The target is a syntaxin N-terminal domain-containing protein from Malvoideae, a subfamily of the mallows, and the sequence here may be just one domain of it. The binding site spans two helical stretches and the loop between them, where hydrophobic side chains sit among several arginines.

Target sequence: MPHCEITLPLYKWRLDKCLHFIKFKSKKLSTTMDAANRLSAIAAEMGQLQNEIQEHRRVLNFLLRSVRTMDPARKEARIRATRERIEGLEERQQALRAEQQALIVHGALGRLGD

The starting design, an 86-residue minibinder: MTKEELIKKAIELAVESSKKFGISFASMIEYAISAFSDSDDAEKLEILLKKIKSSKSLEKKKEIAKKLFNFFTIEELENFIEDLED

A model of the two together, with the target as the first chain:
């Protein structure tokens, strides 16, 4: 005879553990005030990043204004550094957008699941 | 021109170029450092640049910039000025 009582308690344990982990994660991740606070912080940082990116883009345009700079190698190095700075800031901005979207989707899925 | 007169002119042109190109005065000073300075005092220049960024008034920014430009040679100042006049 198979061990039905071993199988049955294991199955109940898995269901109870899954429900517990879902409630635990939902409780930790879905306090409405914590999510709202994080979304507000993300929006503020994204705004600051956009301003910094635009300043660097204007600097880049300034660097490109003349072909008669006295040291073309240093000018080219500055252009490259400015582009790399913009790329780093854009990567941070993309990471924040992904986090923002994840927080929105998680909140929406929680509402639908309820 | 004396070094003091060159510094005064460099600051004046940095203000004019800041308006013309729509970039901050601090960004103009950062450009001057990165493009024209060979100073061994990079750490001191960075400290002064941060003070320019944190200052609220243009007059304070200019005063700090005078200290910063003392680290430039006469030739470096002339090259920065020529670049902005182009």
């Amino acid at each position: 005879m198979p061990h039905c009582e071993i199988t049955l308690p294991l199955y109940k344990w898995r269901l109870d553990k899954c429900l517990h982990f879902i409630k635990f994660k939902s409780k930790k991740l879905s306090t409405t005030m914590d999510a709202a606070n994080r979304l507000s912080a993300i929006a503020a940082e994204m705004g600051q990043l956009q301003n910094e990116i635009q300043e660097h883009r204007r600097v880049l345009n300034f660097l490109l204004r003349s072909v008669r700079t006295m040291d073309p190698a240093r000018k080219e190095a500055r252009i490259r550094a400015t582009r790399e700075r913009i790329e780093g800031l854009e990567e941070r901005q993309q990471a924040l957008r992904a986090e923002q979207q994840a927080l929105i989707v998680h909140g929406a899925l929680g509402r639908l699941g309820d | 021109m004396t070094k003091e007169e060159l510094i005064k002119k460099a600051i004046e042109l940095a203000v004019e170029s800041s308006k013309k190109f729509g970039i901050s005065f601090a960004s103009m000073i950062e450009y001057a450092i990165s493009a024209f300075s060979d100073s061994d005092d990079a750490e001191k220049l960075e400290i002064l640049l941060k003070k320019i960024k944190s200052s609220k008034s243009l007059e304070k920014k200019k005063e700090i910039a005078k200290k910063l430009f003392n680290f430039f040679t006469i030739e470096e100042l002339e090259n920065f000025i020529e670049d902005l006049e182009d």

At the outset, binder residues F21, I23, M28, Y31 and L84 gather around target F62, with polar contacts to target E55, R58, R65, R74 and R78 nearby. Every structure here is predicted, and every effect comes from a computed assessment of the interface, not a measurement. Each mutant is made from the best design so far, called the parent.

Is binding impaired by A35Q+N79F? Binder A35, in helix 2, hydrogen-bonds through its backbone to target R74, while N79 in helix 5 has no steady partner. Yes, predicted binding is impaired, and the parent stays. Q35 keeps the backbone bond and F79 lies against target R68, T69 and M70, but binder D38 loses its salt bridge to target R74. That loss may outweigh the added contacts, though either substitution could be responsible.

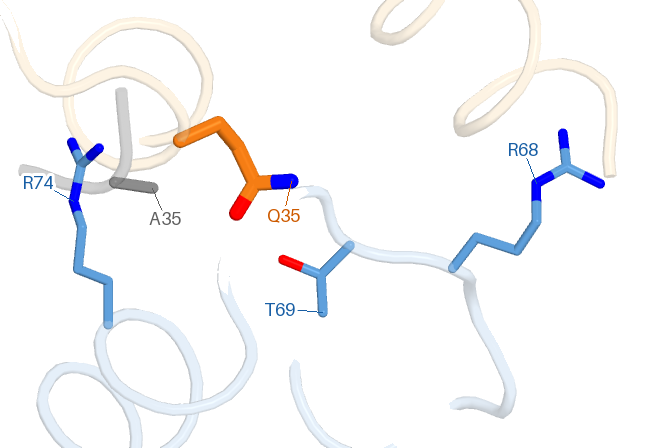
A35Q beside target R68, T69 and R74, with the old side chain gray, the new one orange and target residues blue. In every panel, a dashed line is a polar contact in that particular model; the description keeps to bonds found in a majority of the models.

Could S34F+L84M give the binder a tighter hold? S34 in helix 2 hydrogen-bonds to target R78, and L84 in helix 5 rests on target F62. No, the modelled hold stays similar, so neither is kept. F34 trades the hydrogen bond for packing against target M70, R74 and R78, perhaps an even exchange, and M84 takes over the leucine's contact.

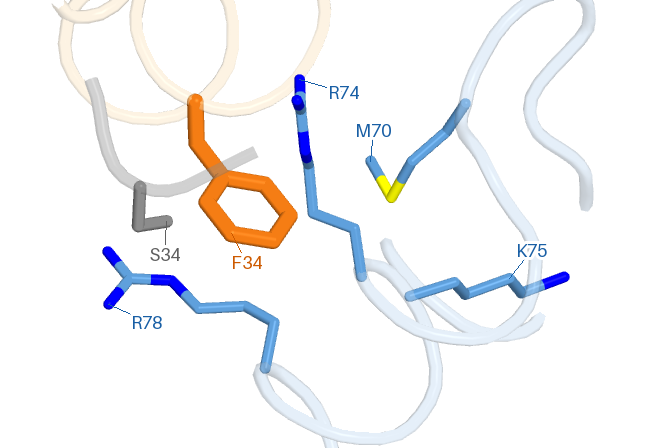
S34F with target M70, R74, K75 and R78.

Does I23M+S34L sacrifice binding strength? I23, in the loop before helix 2, nestles against target R58, V59 and F62, and S34 has its hydrogen bond to target R78. No, predicted strength improves, and this mutant becomes the parent. M23 touches the same residues, while L34 leans on target R78 without a hydrogen bond. Flexible methionine may fit the patch better, or leucine may suit the arginine's nonpolar stem; the two effects cannot be separated.

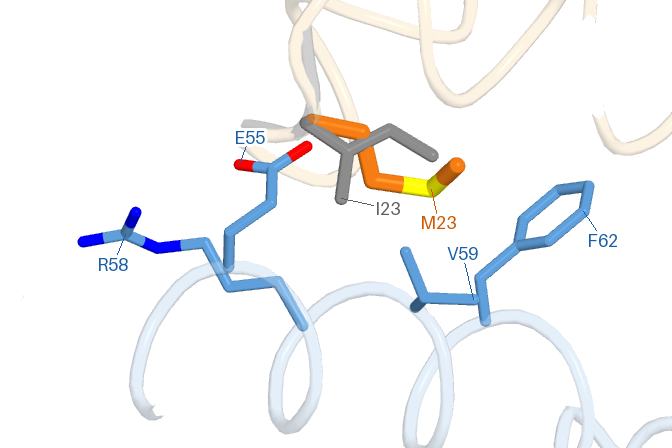
I23M among target E55, R58, V59 and F62.

Suppose F36T+D83E were present. Would this be a poorer binder? F36 at the end of helix 2 contacts target M70, and D83 in helix 5 forms a salt bridge with target R65. Yes, it is predicted to be far poorer, and the pair is dropped. The mutant cannot be placed reliably on the target, so there are no new contacts to interpret. Losing the aromatic ring or lengthening the acid could each be costly.

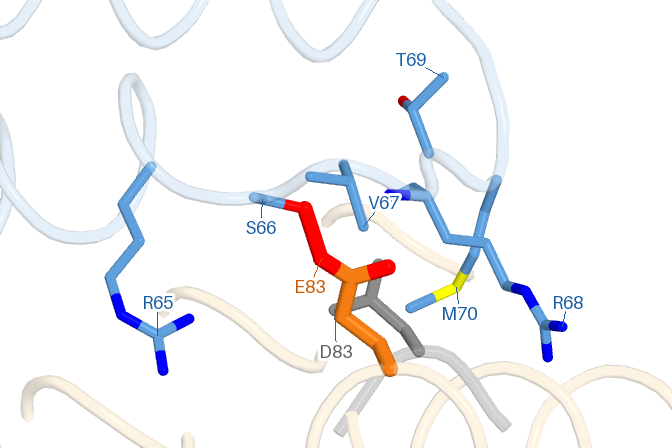
D83E alongside target residues R65 through M70.

Does F21N+N79K undermine what the parent already does well? F21 in helix 1 lies against target F62 and R65, and N79 now meets target M70. No, the prediction is that it builds on it, and both substitutions carry forward. N21 still contacts target F62, while K79 only grazes target T69. Binder D83 leaves target R65 for a salt bridge with R68 and a hydrogen bond to the backbone of T69. That firmer attachment to the target's loop may explain the gain.

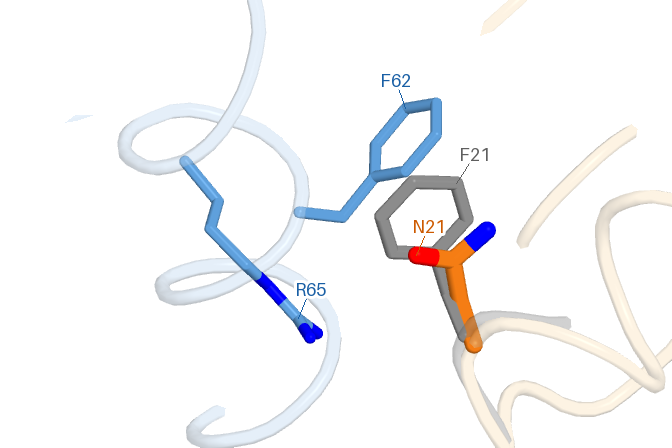
F21N next to target F62 and R65.

Is this binder improved by S24V+I33P+D83T? Loop residue S24 hydrogen-bonds to target E55 through both backbone and side chain, I33 in helix 2 brushes target R74, and D83 holds target R68 and T69. It appears not; predicted binding worsens sharply, and the parent stands. No trustworthy arrangement of the complex emerges. All three are suspects, since valine lacks a hydroxyl, proline disrupts helices and threonine cannot form a salt bridge.

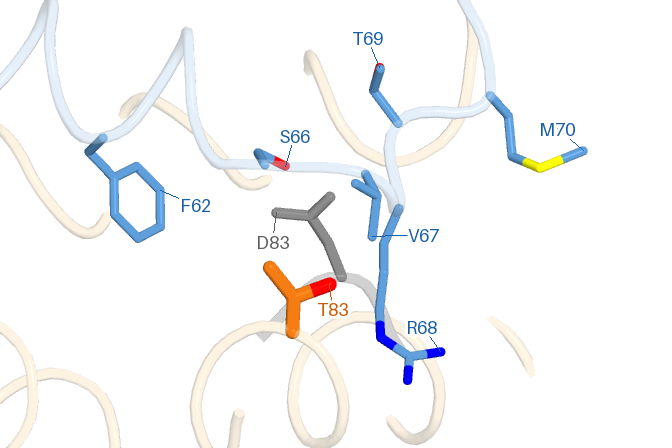
D83T with target F62 and residues S66 through M70.

Is binding impaired by G22S+S27T+K79E? The backbone of loop residue G22 bonds to target R58, S27 in helix 2 bonds to target E55, and K79 skims target T69. Yes, the prediction shows severe impairment, and none is kept. With the binder's placement uncertain, contacts offer no explanation. The loop may need glycine's flexibility, threonine's methyl group may crowd target E55, or the charge reversal may unsettle helix 5.

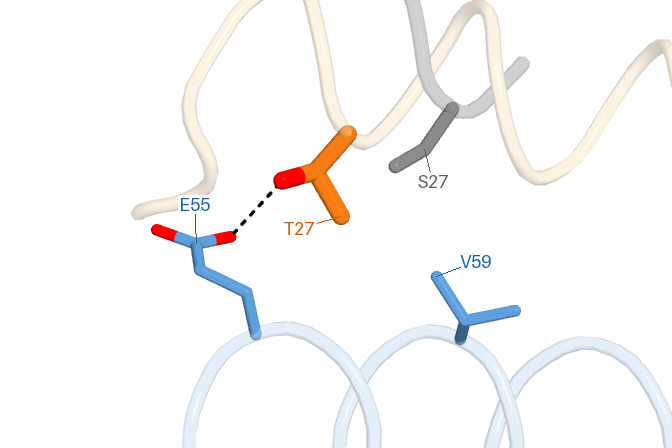
S27T near target E55 and V59.

Could F36L+E82P+D86E tighten the hold on the target? F36 sits against target M70, E82 in helix 5 has no lasting contact, and D86, the binder's last residue, just reaches target V67. No, the computed hold is much looser, and the parent remains. E86 gains a salt bridge to target R68 while binder D83 loses its own, and binder A35 lets go of target R74. Neither L36 nor P82 engages the target. Proline plausibly distorts the helix beside D83, and leucine may be a poor stand-in for the ring.

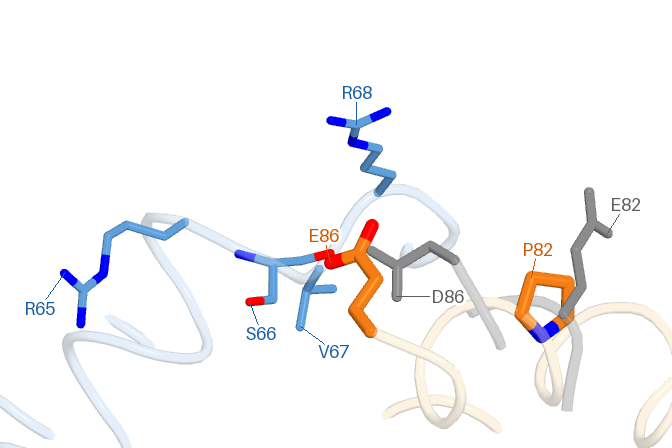
D86E and E82P near target R65, S66, V67 and R68, with the parent overlaid on the mutant's pose.

Does Y31V+A35G+K53F cost binding strength? In helix 2, Y31 covers target F62, L63 and M70, while A35 touches target M70 and bonds to R74. K53, in helix 3, makes no steady contact. No, predicted strength improves, and this is the new parent. V31 touches only target F62, G35 keeps the backbone bond, and F53 stays off the interface. Binder K79 and D83 make further contacts with the target's loop, at T69 and V67 respectively. Smaller side chains on helix 2 may let that loop settle closer, though no single substitution can take the credit.

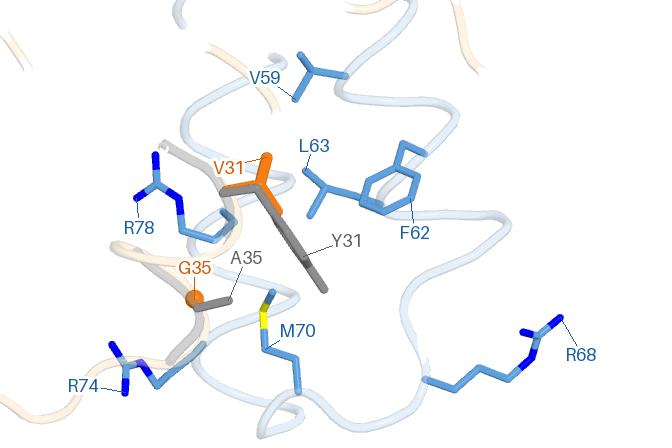
Y31V and A35G facing target residues including F62, L63, M70 and R74.

Suppose the binder carried D38M+D83S+L84M. Would it bind more poorly? D38, in the loop after helix 2, pairs with target R74, D83 grips target V67, R68 and T69, and L84 meets target F62. Yes, far more poorly in the prediction, so the mutant is set aside. The binder shifts: M38 touches target R74 without a salt bridge, S83 retains only target T69, and M84 loses contact. Binder G35 and S37 also lose their backbone bonds to target R74. Since L84M was tolerated in an earlier pairing, the two missing acids are the likelier cause.

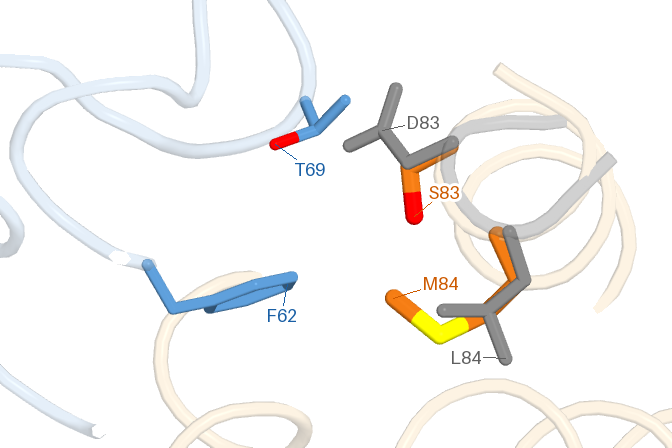
D83S and L84M with target F62 and T69, the parent superimposed on the mutant's pose.

Does S17A+G35S undermine the parent's strengths? S17 in helix 1 lightly touches target F62, and G35 makes its backbone bond to target R74. Yes, it badly undermines predicted binding and is discarded. A17 has no steady contact, and S35 presses on target M70 while giving up the bond to R74. In this parent, even a small side chain at binder position 35 may be too much.

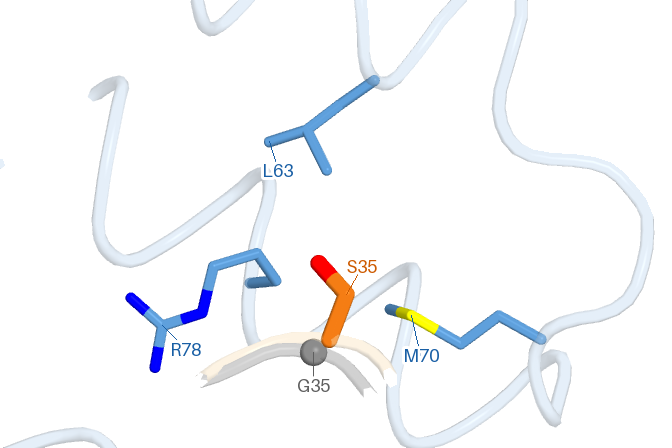
G35S with target L63, M70 and R78, the parent laid over the mutant's pose.

Is the binder improved by F36Y+K60E+D86N? F36 rests on target T69 and M70, K60 in helix 4 has no regular target partner, and D86 now forms a salt bridge with target R68. It appears not; predicted binding hardly changes, and the parent is retained. Y36 stays on target M70, E60 makes no contact, and N86 merely brushes target R68. Binder G35 also loses its bond to target R74, which suggests that neither this bond nor the terminal salt bridge is essential.

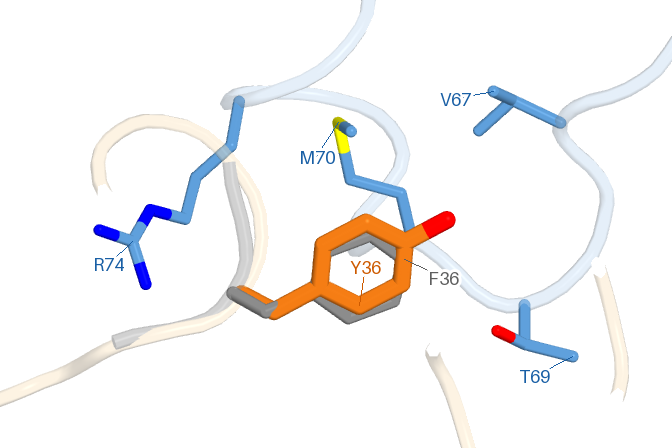
F36Y beside target V67, T69, M70 and R74.

Does S17Y+G22S+S27A impair binding? S17 sits at the edge of target F62, G22 bonds to target R58, and S27 bonds to target E55. Yes, modelled binding is greatly impaired, and nothing carries forward. Y17 lies across target F62 and R65, and S22 keeps the backbone bond. But A27 only grazes target V59, and binder S24 also loses its hydrogen bonds to target E55. The extra packing probably cannot make up for releasing that glutamate.

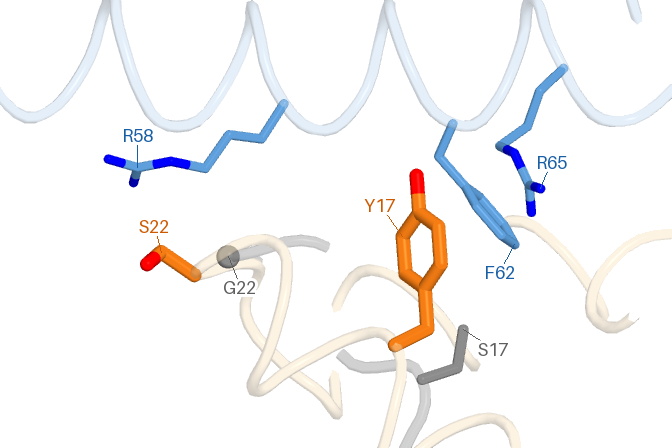
G22S and S17Y with target R58, F62 and R65.

Could I33R+G35N+F36L make for a tighter hold? All three lie in helix 2, where I33 skims target R74, G35 bonds to it, and F36 covers target T69 and M70. No, the expected hold is far looser, and the parent stays. R33 finds no steady partner, N35 meets target M70, and L36 swaps the ring's packing for a backbone bond to target R74. Binder S37 and D38 lose their links to that arginine. Crowding at position 35, the missing ring and a positive charge near target arginines could all contribute.

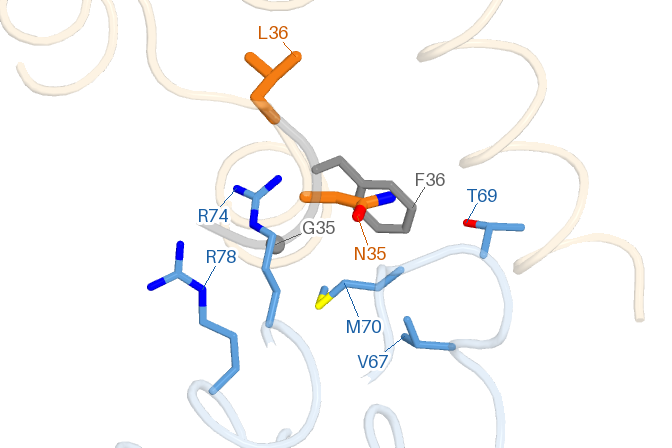
G35N and F36L among target V67, T69, M70, R74 and R78.

Does F36Y+D38T sacrifice binding strength? F36 contacts target T69 and M70, and D38 forms the salt bridge to target R74. No, predicted strength is preserved, though without a gain the parent is kept. Y36 holds on to target M70, T38 scarcely reaches target R74, and binder I33 gains a backbone bond to that arginine. The salt bridge seems dispensable here, which points toward D83S as the main problem in D38M+D83S+L84M.

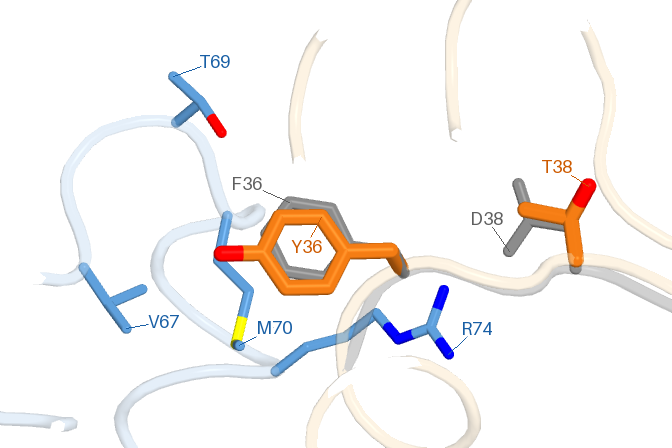
F36Y and D38T near target V67, T69, M70 and R74.

Suppose L34F+F36Y were introduced. Would the binder be poorer for it? L34 leans on target R78 and bonds through its backbone to target R74, while F36 lies on target T69 and M70. No, it is predicted to be about as good as the parent, which stays. F34 and Y36 keep contact with target R78 and M70 respectively, although binder V31 comes off target F62. Both positions appear to have room for these rings.

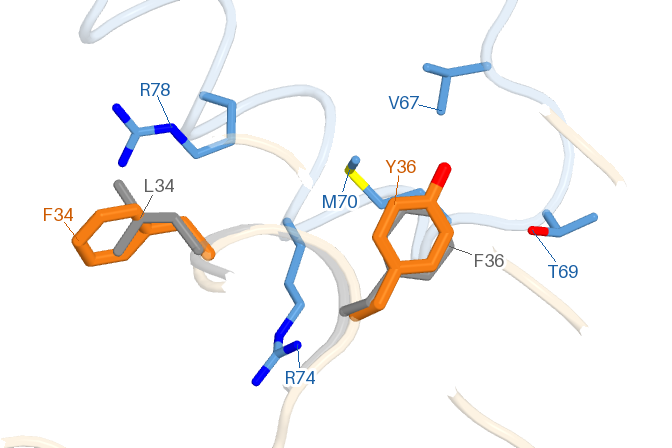
F36Y and L34F with target V67, T69, M70, R74 and R78.

The best design overall is therefore F21N+I23M+Y31V+S34L+A35G+K53F+N79K, which is predicted to bind far better than the starting design.

Its sequence: MTKEELIKKAIELAVESSKKNGMSFASMIEVAILGFSDSDDAEKLEILLKKIFSSKSLEKKKEIAKKLFNFFTIEELEKFIEDLED

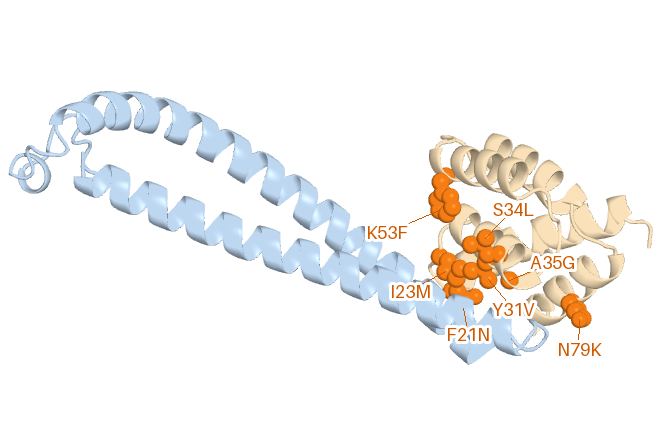
The final complex, with the target pale blue, the binder pale orange and side chains that differ from the start as orange spheres.

The predictions favor a binder that surrounds target F62 with hydrophobic side chains, here M23, M28, V31 and L84, and secures that patch with polar anchors. On one side, the small hydroxyls of binder S24 and S27 hold target E55, next to G22's backbone bond with target R58. On the other, binder D83, helped by K79, grips the target's loop from V67 to T69. Every mutant that replaces G22, S24, S27 or D83 fares far worse, though always with other substitutions present.

At the end of the binder's helix 2, the predictions favor glycine at 35 and an aromatic ring at 36 against target M70, with nearby backbone groups free to bond to target R74. Leucine or phenylalanine serves at 34 against target R78, and the acids at binder positions 38 and 86 look optional. The changes to avoid appear to be bulk at 35, a nonaromatic residue at 36, proline in the contacting helices, and anything that releases target E55 or the target's loop.